Q: A phenylalanine at the end of a glycine-rich loop marks this site on a carboxypeptidase family protein from Methylococcaceae. The binder is an antibody Fv, with heavy (HC) and light (LC) chains each numbered sequentially.

Target: MKKLRYTLILPCFLFSLYAFADEYPLNPQTQGDVTFVSGGIGEDERNAMKTIKGDYNLNLLFAAKGSGEFAADLNVRIADAKGNVLVETVTDGPYLFARLKPGNYIVTAEKDGKVMRQKARIGNNRATSLSFYWPQE

Starting Fv: VH: QVQLKESGPGLVQPSQTLSLTCTVSGFSLTSSEVNWVRQATGRGLEWMGGVGSGGSIDYNSALKSRLTITRDTSKSQVFLKMHSLQSEDTATYYCARQDNPPDKITHYFDAWGQGTTVTVSS VL: DIQMTQSPASLSASLGETVTIECRASEDVGILLAWYQQKPGKSPQLLIYNADRLETGVPSRFSGSGSGTQYSLKINSLQSEDVASYFCQHKDEDTATFGGGTKLELK

The two are predicted to dock like this:
Amino acid sequence: MKKLRYTLILPCFLFSLYAFADEYPLNPQTQGDVTFVSGGIGEDERNAMKTIKGDYNLNLLFAAKGSGEFAADLNVRIADAKGNVLVETVTDGPYLFARLKPGNYIVTAEKDGKVMRQKARIGNNRATSLSFYWPQE
Amino acid sequence: QVQLKESGPGLVQPSQTLSLTCTVSGFSLTSSEVNWVRQATGRGLEWMGGVGSGGSIDYNSALKSRLTITRDTSKSQVFLKMHSLQSEDTATYYCARQDNPPDKITHYFDAWGQGTTVTVSS
Amino acid sequence: DIQMTQSPASLSASLGETVTIECRASEDVGILLAWYQQKPGKSPQLLIYNADRLETGVPSRFSGSGSGTQYSLKINSLQSEDVASYFCQHKDEDTATFGGGTKLELK
């Protein structure tokens, strides 16, 4: 008498499903007590930045004046009112989000020798947004 | 080739829920933002809310308590539901696109639907 | 939320005249300022983006200017097809706000 064998074939597409279901990874960093993240080049990274924006209370944007083209690789410093530098970094994209204690800060951004400074007031409720628009050549 | 078209009922009763559909073609809902804007007769434009390319939703704070925006990306459709209609909600309702290119800011509406007129009458 | 105040609410001008429409923001909006034209019975259409850039197909007699909280739309050499309502808009990642509009008519 021959025994009947059943071969169980698992669908290969089950493994491919969970291998590709990730959001674009961001690189949050910490300097002292300040957590920050920069990014937003490309659609997926920009969408990921928007997803986490609510965890931060300072939102910086860097772009070309006129065209609105994204700017990156800016040297950014965030200092408190006493002049203590809390964050010093190079941006990875047009956005930088930071979580700061309530208070007054000065944000300095430099690209190609051109320096721009803005004051930021951080409160207890609404996030503060600053935009830096670089002149085009 | 970018097109948006609003559809829904032209006449609704007070206190009912308005349901509108924006059907898009020539672009993907995963690469652009779609916003709802209304215009009452003899009045200006009022932004109601929008859905981003990643699916996040933003609302006008004055309307948020009675407004729901959703989408179905596979059908290229964006939906608007507004509860507790009143006569002041009589307006033309537009959907409009904000493109989301990978390399620049485009915070403006570069394409609009033709609009659908909704009358709220008792 | 940012408030956009537009003036004048209505404007009458003759063919060939230059007209200016003003838009004031309650806070600095940078380049996040657009202008729309709405011809009678039609949908709005983008006219100016990023404060001073003309949308494709917009005649060069239109120009936008301004920065900070004060912005202007200028129409040189008014044509009959320019009869429309004009709206300024601020939009960021979160919200949009329109000005109250300016209705432009021919004398």

How do they meet?

A: The HC's third binding loop lies along target G68 to F70, the LC reaches target Y133, and both chains bring acidic residues to a target helix bearing K50 and K53. All structures and binding changes here are computed, reflecting a model's judgment of each variant's interface rather than any measurement.

Q: LC E93 forms a salt bridge with target K53 and a backbone hydrogen bond to K50. What does E93→D do?

A: The mutant ranks higher and becomes the parent sequence. Aspartate keeps the K50 bond and trades the salt bridge for a hydrogen bond to target Y95. The shorter side chain may fit better while keeping negative charge near the lysines.

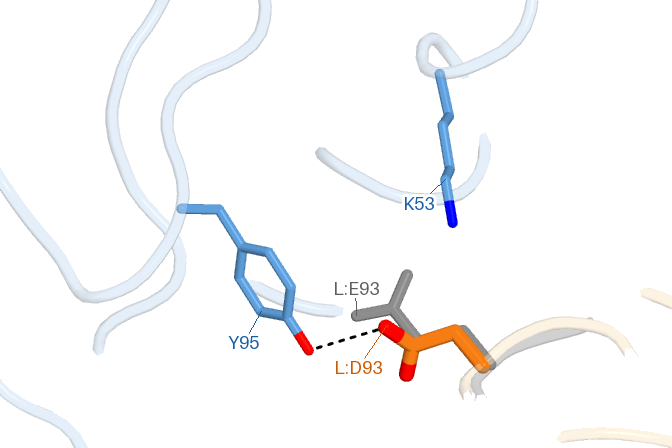
LC E93→D beside target K53 and Y95, with the old side chain gray, the new one orange and target residues blue. In every panel, a dashed line is a polar contact in that particular model; only those that persist from model to model count as bonds in the text.

Q: And LC D93→F, replacing that aspartate bonded to target K50 and Y95?

A: It ranks lower, so D93 stays. The ring lies against target M49, K50, K53, Y95 and F97, and salt bridges appear elsewhere, but these apparently cannot replace an acidic group here.

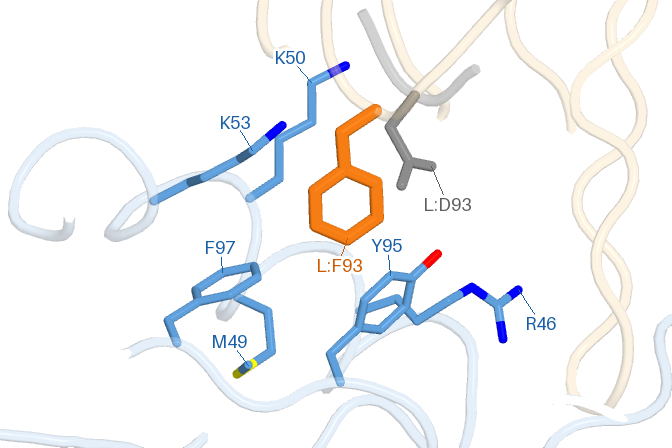
LC D93→F with target R46, M49, K50, K53, Y95 and F97.

Q: LC R53 rests against target G66 and hydrogen-bonds to Q136. How does R53→T fare?

A: The mutation is predicted to be harmful and is dropped. Threonine bonds to the target G66 backbone but no longer reaches Q136, so arginine's length may matter.

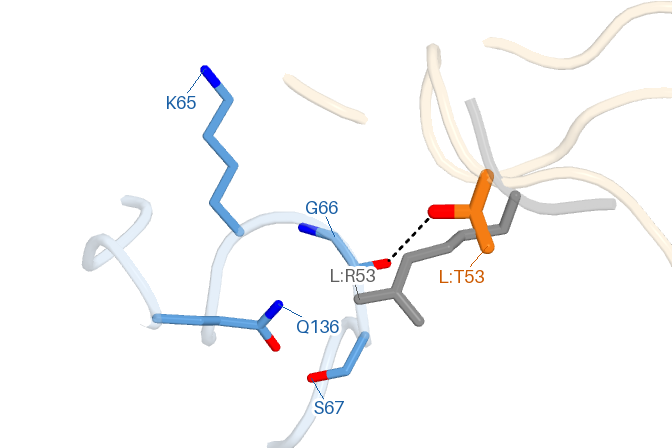
LC R53→T with target K65, G66, S67 and Q136.

Q: HC D103 pairs backbones with target F70 and sits near the like charge of E69, while LC G30 grazes target Y133. What about HC D103→Y/LC G30→R?

A: The pair ranks far lower and is discarded. Tyrosine keeps the backbone bond and removes the like charge, while arginine bonds to target Q118 and contacts S131 and Y133. LC N50 loses its bond to target S67. These contacts do not explain so large a drop or show which mutation causes it.

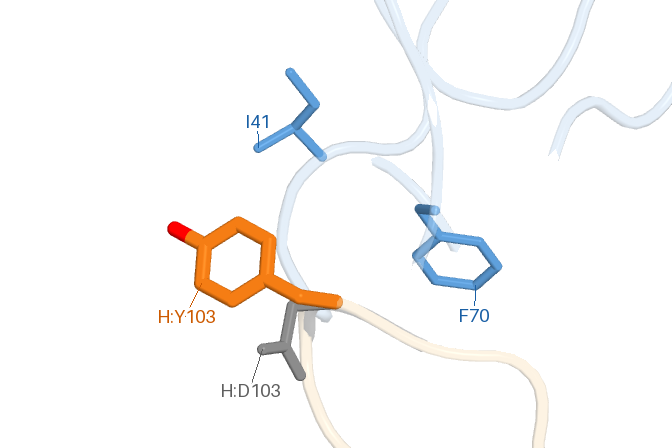
HC D103→Y with target I41 and F70.

Q: HC G54 only brushes target N47. What happens with G54→Y?

A: It is computed to be unfavorable, and glycine remains. Tyrosine lies against target E43, D44 and N47 and hydrogen-bonds to D44. However, HC S53 loses its bond to N47 and HC P102 its contact with target G42, suggesting that the ring displaces its neighbors.

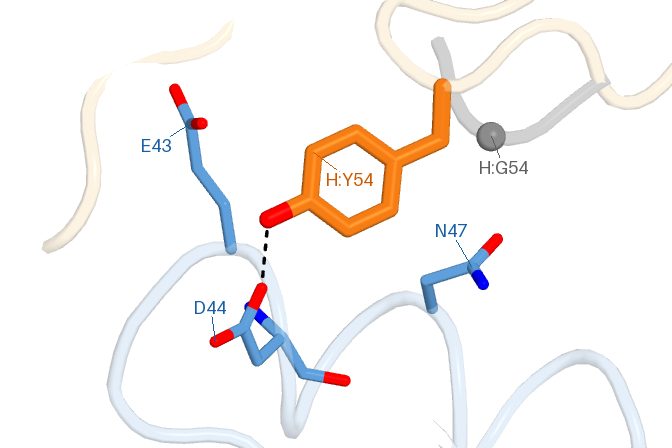
HC G54→Y with target E43, D44 and N47.

Q: What does LC D93→V do, given aspartate's bonds to target K50 and Y95?

A: The mutant ranks far lower and is set aside. The model cannot place the antibody reliably, so there are no new contacts to interpret. Losing the charge beside the target's lysines may contribute.

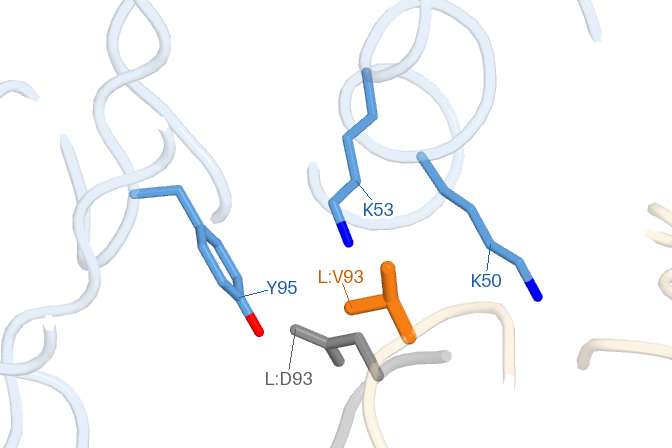
LC D93→V with target K50, K53 and Y95.

Q: HC N100 hydrogen-bonds to target R46, including through the backbone, and LC G30 skims target Y133. How about HC N100→P/LC G30→I?

A: Together they are predicted to be very harmful, and neither is kept. No dependable binding arrangement emerges. Proline removes hydrogen-bonding groups and isoleucine adds bulk in place of a flexible glycine, so either could be responsible.

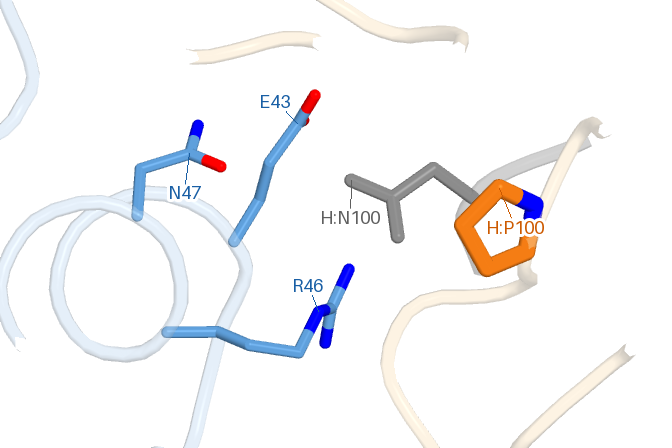
HC N100→P with target E43, R46 and N47.

Q: HC I105 nestles against target L61, A63 and F70 and pairs backbones with G68. What is the result of I105→Y?

A: It is computed to be strongly unfavorable, so isoleucine stays. Tyrosine retains the backbone bond and the contacts with target L61 and F70, but loses A63. This hydrophobic patch probably suits a compact aliphatic side chain better than a long ring with a polar tip.

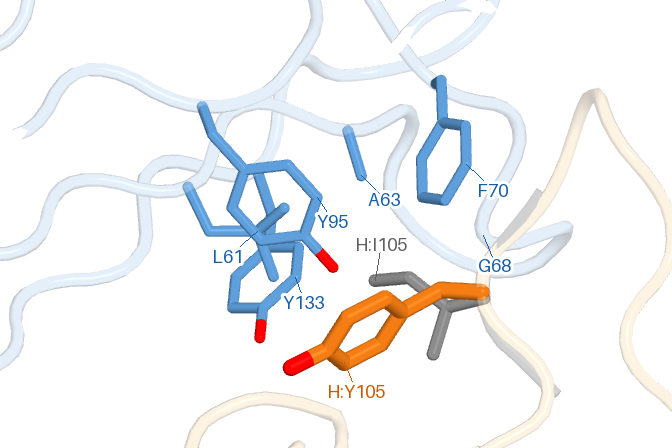
HC I105→Y with target L61, A63, G68, F70, Y95 and Y133.

Q: Neither HC H107 nor LC A96 consistently touches the target. What comes of HC H107→W/LC A96→S?

A: The mutant ranks higher, and both mutations enter the parent sequence. Tryptophan settles against target L61 as HC I105 leaves L61 and A63, and HC P102 gains a backbone bond to target R46. Serine makes no lasting contact. Covering the leucine with a broad ring plausibly helps, though an indirect effect of serine cannot be excluded.

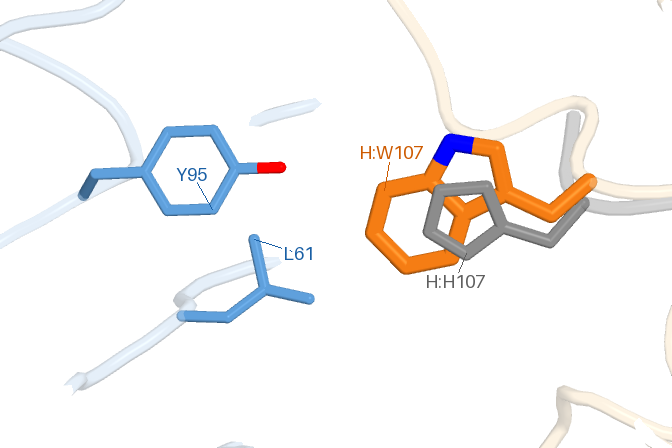
HC H107→W with target L61 and Y95.

Q: HC S53 hydrogen-bonds to target E43 and N47, and HC P102 has a backbone bond to target R46. What about HC S53→K/P102→L?

A: This ranks much lower, leaving the parent sequence unchanged. Lysine scarcely reaches target E43, leucine leans on G42 and E43, and the old bonds disappear, along with one from HC N100 to R46. Disrupting this network is a likely cause, though the two mutations' effects cannot be separated.

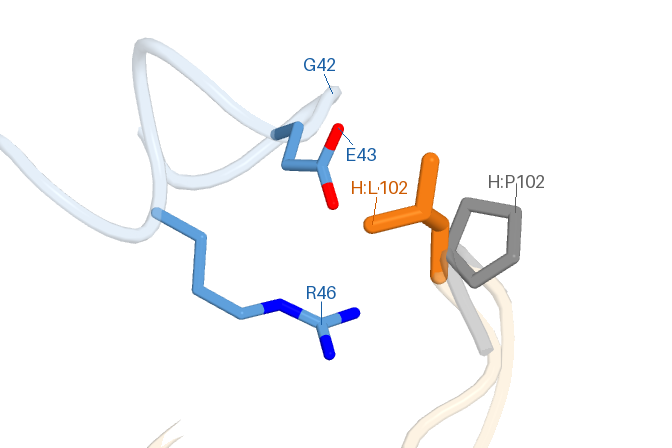
HC P102→L with target G42, E43 and R46.

Q: In the current parent sequence, LC D93 has its backbone bond to target K50 and a salt bridge with K53. How does D93→Y compare?

A: It is predicted to be very harmful and is not retained. Tyrosine contacts target K50, K53 and Y95 but loses both polar interactions. With phenylalanine and valine also ranking below aspartate, the position appears to prefer negative charge to added nonpolar surface.

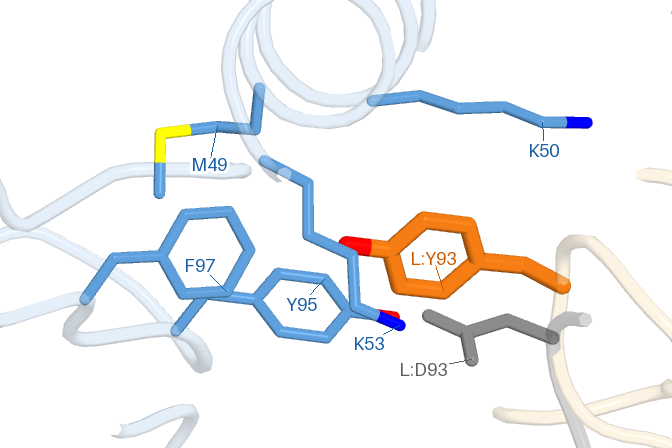
LC D93→Y with target M49, K50, K53, Y95 and F97.

Q: LC N50 hydrogen-bonds to the backbone of target G66 and S67. What does N50→I change?

A: The mutation is predicted to be harmless, ranking about level, and the parent sequence keeps asparagine. Isoleucine rests on target S67, LC R53 picks up a bond to the G66 backbone, and HC W107 reaches target F70. These gains may offset the lost bonds and HC I105's lost side-chain contact with target G68.

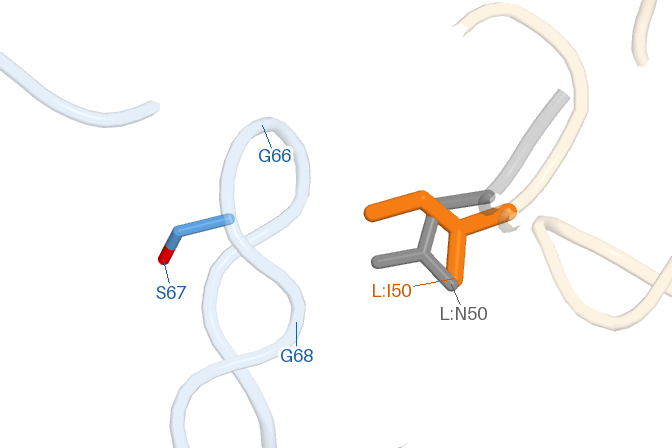
LC N50→I with target G66, S67 and G68.

Q: HC T30 lightly touches target E43, and LC I31 lies against target Y133. What about HC T30→A/LC I31→V?

A: The combination is computed to be strongly unfavorable, so both are dropped. Alanine still grazes target E43, and valine contacts K65 and Y133. Such similar contacts leave the drop unexplained, and either mutation could be its source.

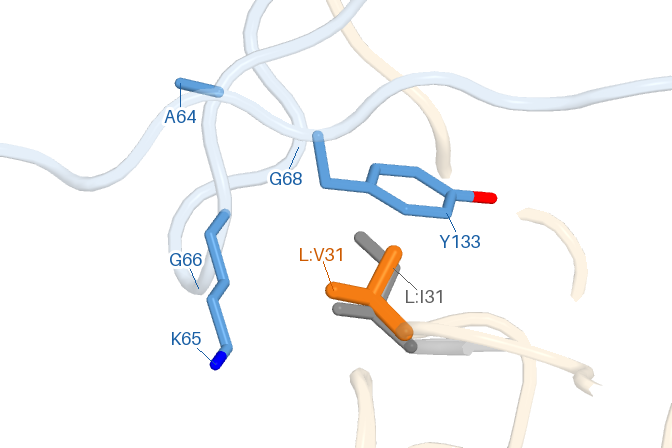
LC I31→V with target A64, K65, G66, G68 and Y133.

Q: HC P101 makes a backbone bond to target R46, while LC L32 hardly meets target Y133. How does HC P101→R/LC L32→E do?

A: The pair is predicted to be helpful and joins the parent sequence. Arginine preserves the backbone bond. Glutamate lies against target Y133 and hydrogen-bonds to it and to S131, and HC I105 now contacts Y133 too. A carboxylate suits those hydroxyl groups and may explain the gain, although neither mutation appears alone.

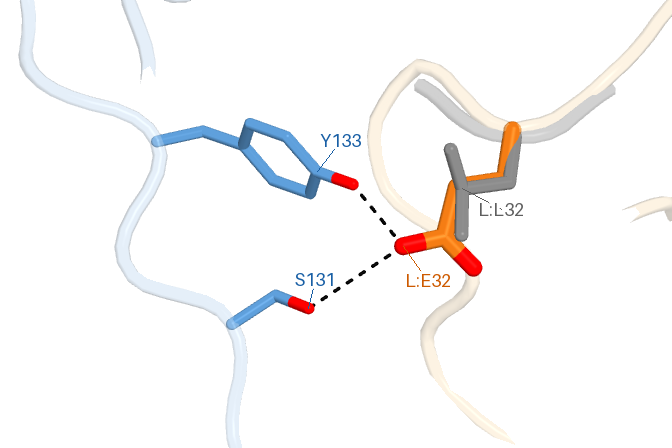
LC L32→E with target S131 and Y133.

Q: HC S31 makes only glancing contact with target E43. What does S31→R do?

A: It ranks higher and is carried forward. Arginine just brushes target E43 and D44, with no salt bridge. The direct contacts explain little, but positive charge near these acidic residues may help at a distance.

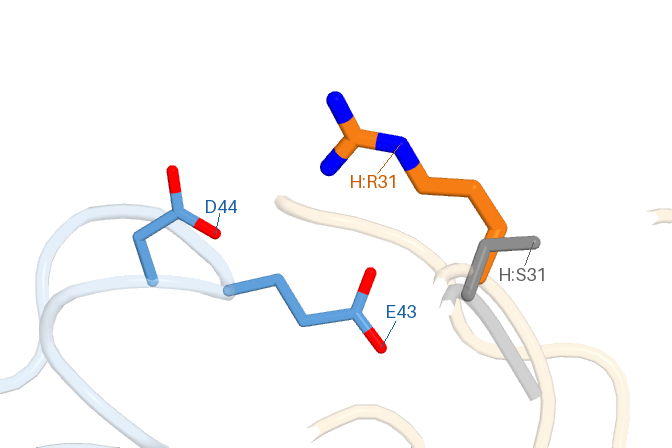
HC S31→R with target E43 and D44.

Q: LC I31 now sits against target K65 and Y133. What about I31→W?

A: The mutant ranks far lower, and isoleucine is retained. Tryptophan touches the same residues, and HC N100 gains a bond to target R46, but LC N50 loses its bond to target S67. Since replacing N50 is tolerated, that loss seems insufficient, and the ring may simply be too bulky here.

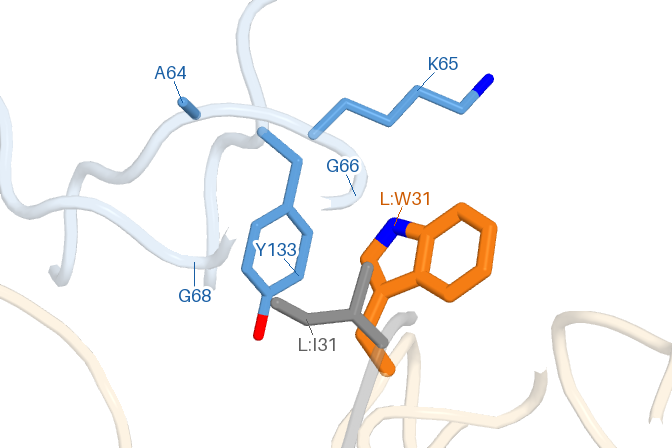
LC I31→W with target A64, K65, G66, G68 and Y133.

Q: Which design is best overall?

A: The one carrying HC S31→R/P101→R/H107→W and LC L32→E/E93→D/A96→S. It ranks far higher than the start, and its predicted interface is confident.

Final Fv: VH: QVQLKESGPGLVQPSQTLSLTCTVSGFSLTRSEVNWVRQATGRGLEWMGGVGSGGSIDYNSALKSRLTITRDTSKSQVFLKMHSLQSEDTATYYCARQDNRPDKITWYFDAWGQGTTVTVSS VL: DIQMTQSPASLSASLGETVTIECRASEDVGIELAWYQQKPGKSPQLLIYNADRLETGVPSRFSGSGSGTQYSLKINSLQSEDVASYFCQHKDDDTSTFGGGTKLELK

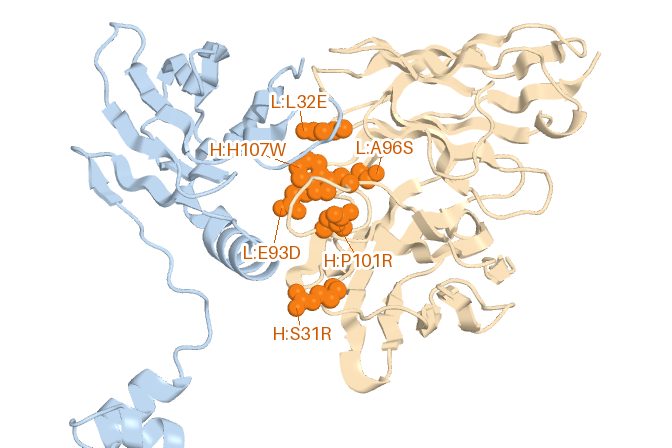
The whole final complex, with the target pale blue, the binder pale orange and side chains that differ from the start as orange spheres.

Q: What does this target want from a binder?

A: The predictions favor matching charges along its helix: HC D58, LC D93 and LC D94 near target K50 and K53, and arginine at HC 31 near target E43 and D44. Small residues at HC 53 and 54 appear to preserve hydrogen bonding to target N47.

HC 101 to 105 anchor the interface through backbone bonds to target R46, G68 and F70. Isoleucine is preferred to aromatics at HC 105 and LC 31, and arginine to threonine at LC 53, while LC 50 accepts asparagine or isoleucine. Tryptophan at HC 107 over target L61 and glutamate at LC 32 beside target S131 and Y133 look useful, though each comes with a second mutation.

The predictions argue against uncharged replacements at LC 93 and large rings at HC 54, HC 105 or LC 31, even where those rings touch more of the target.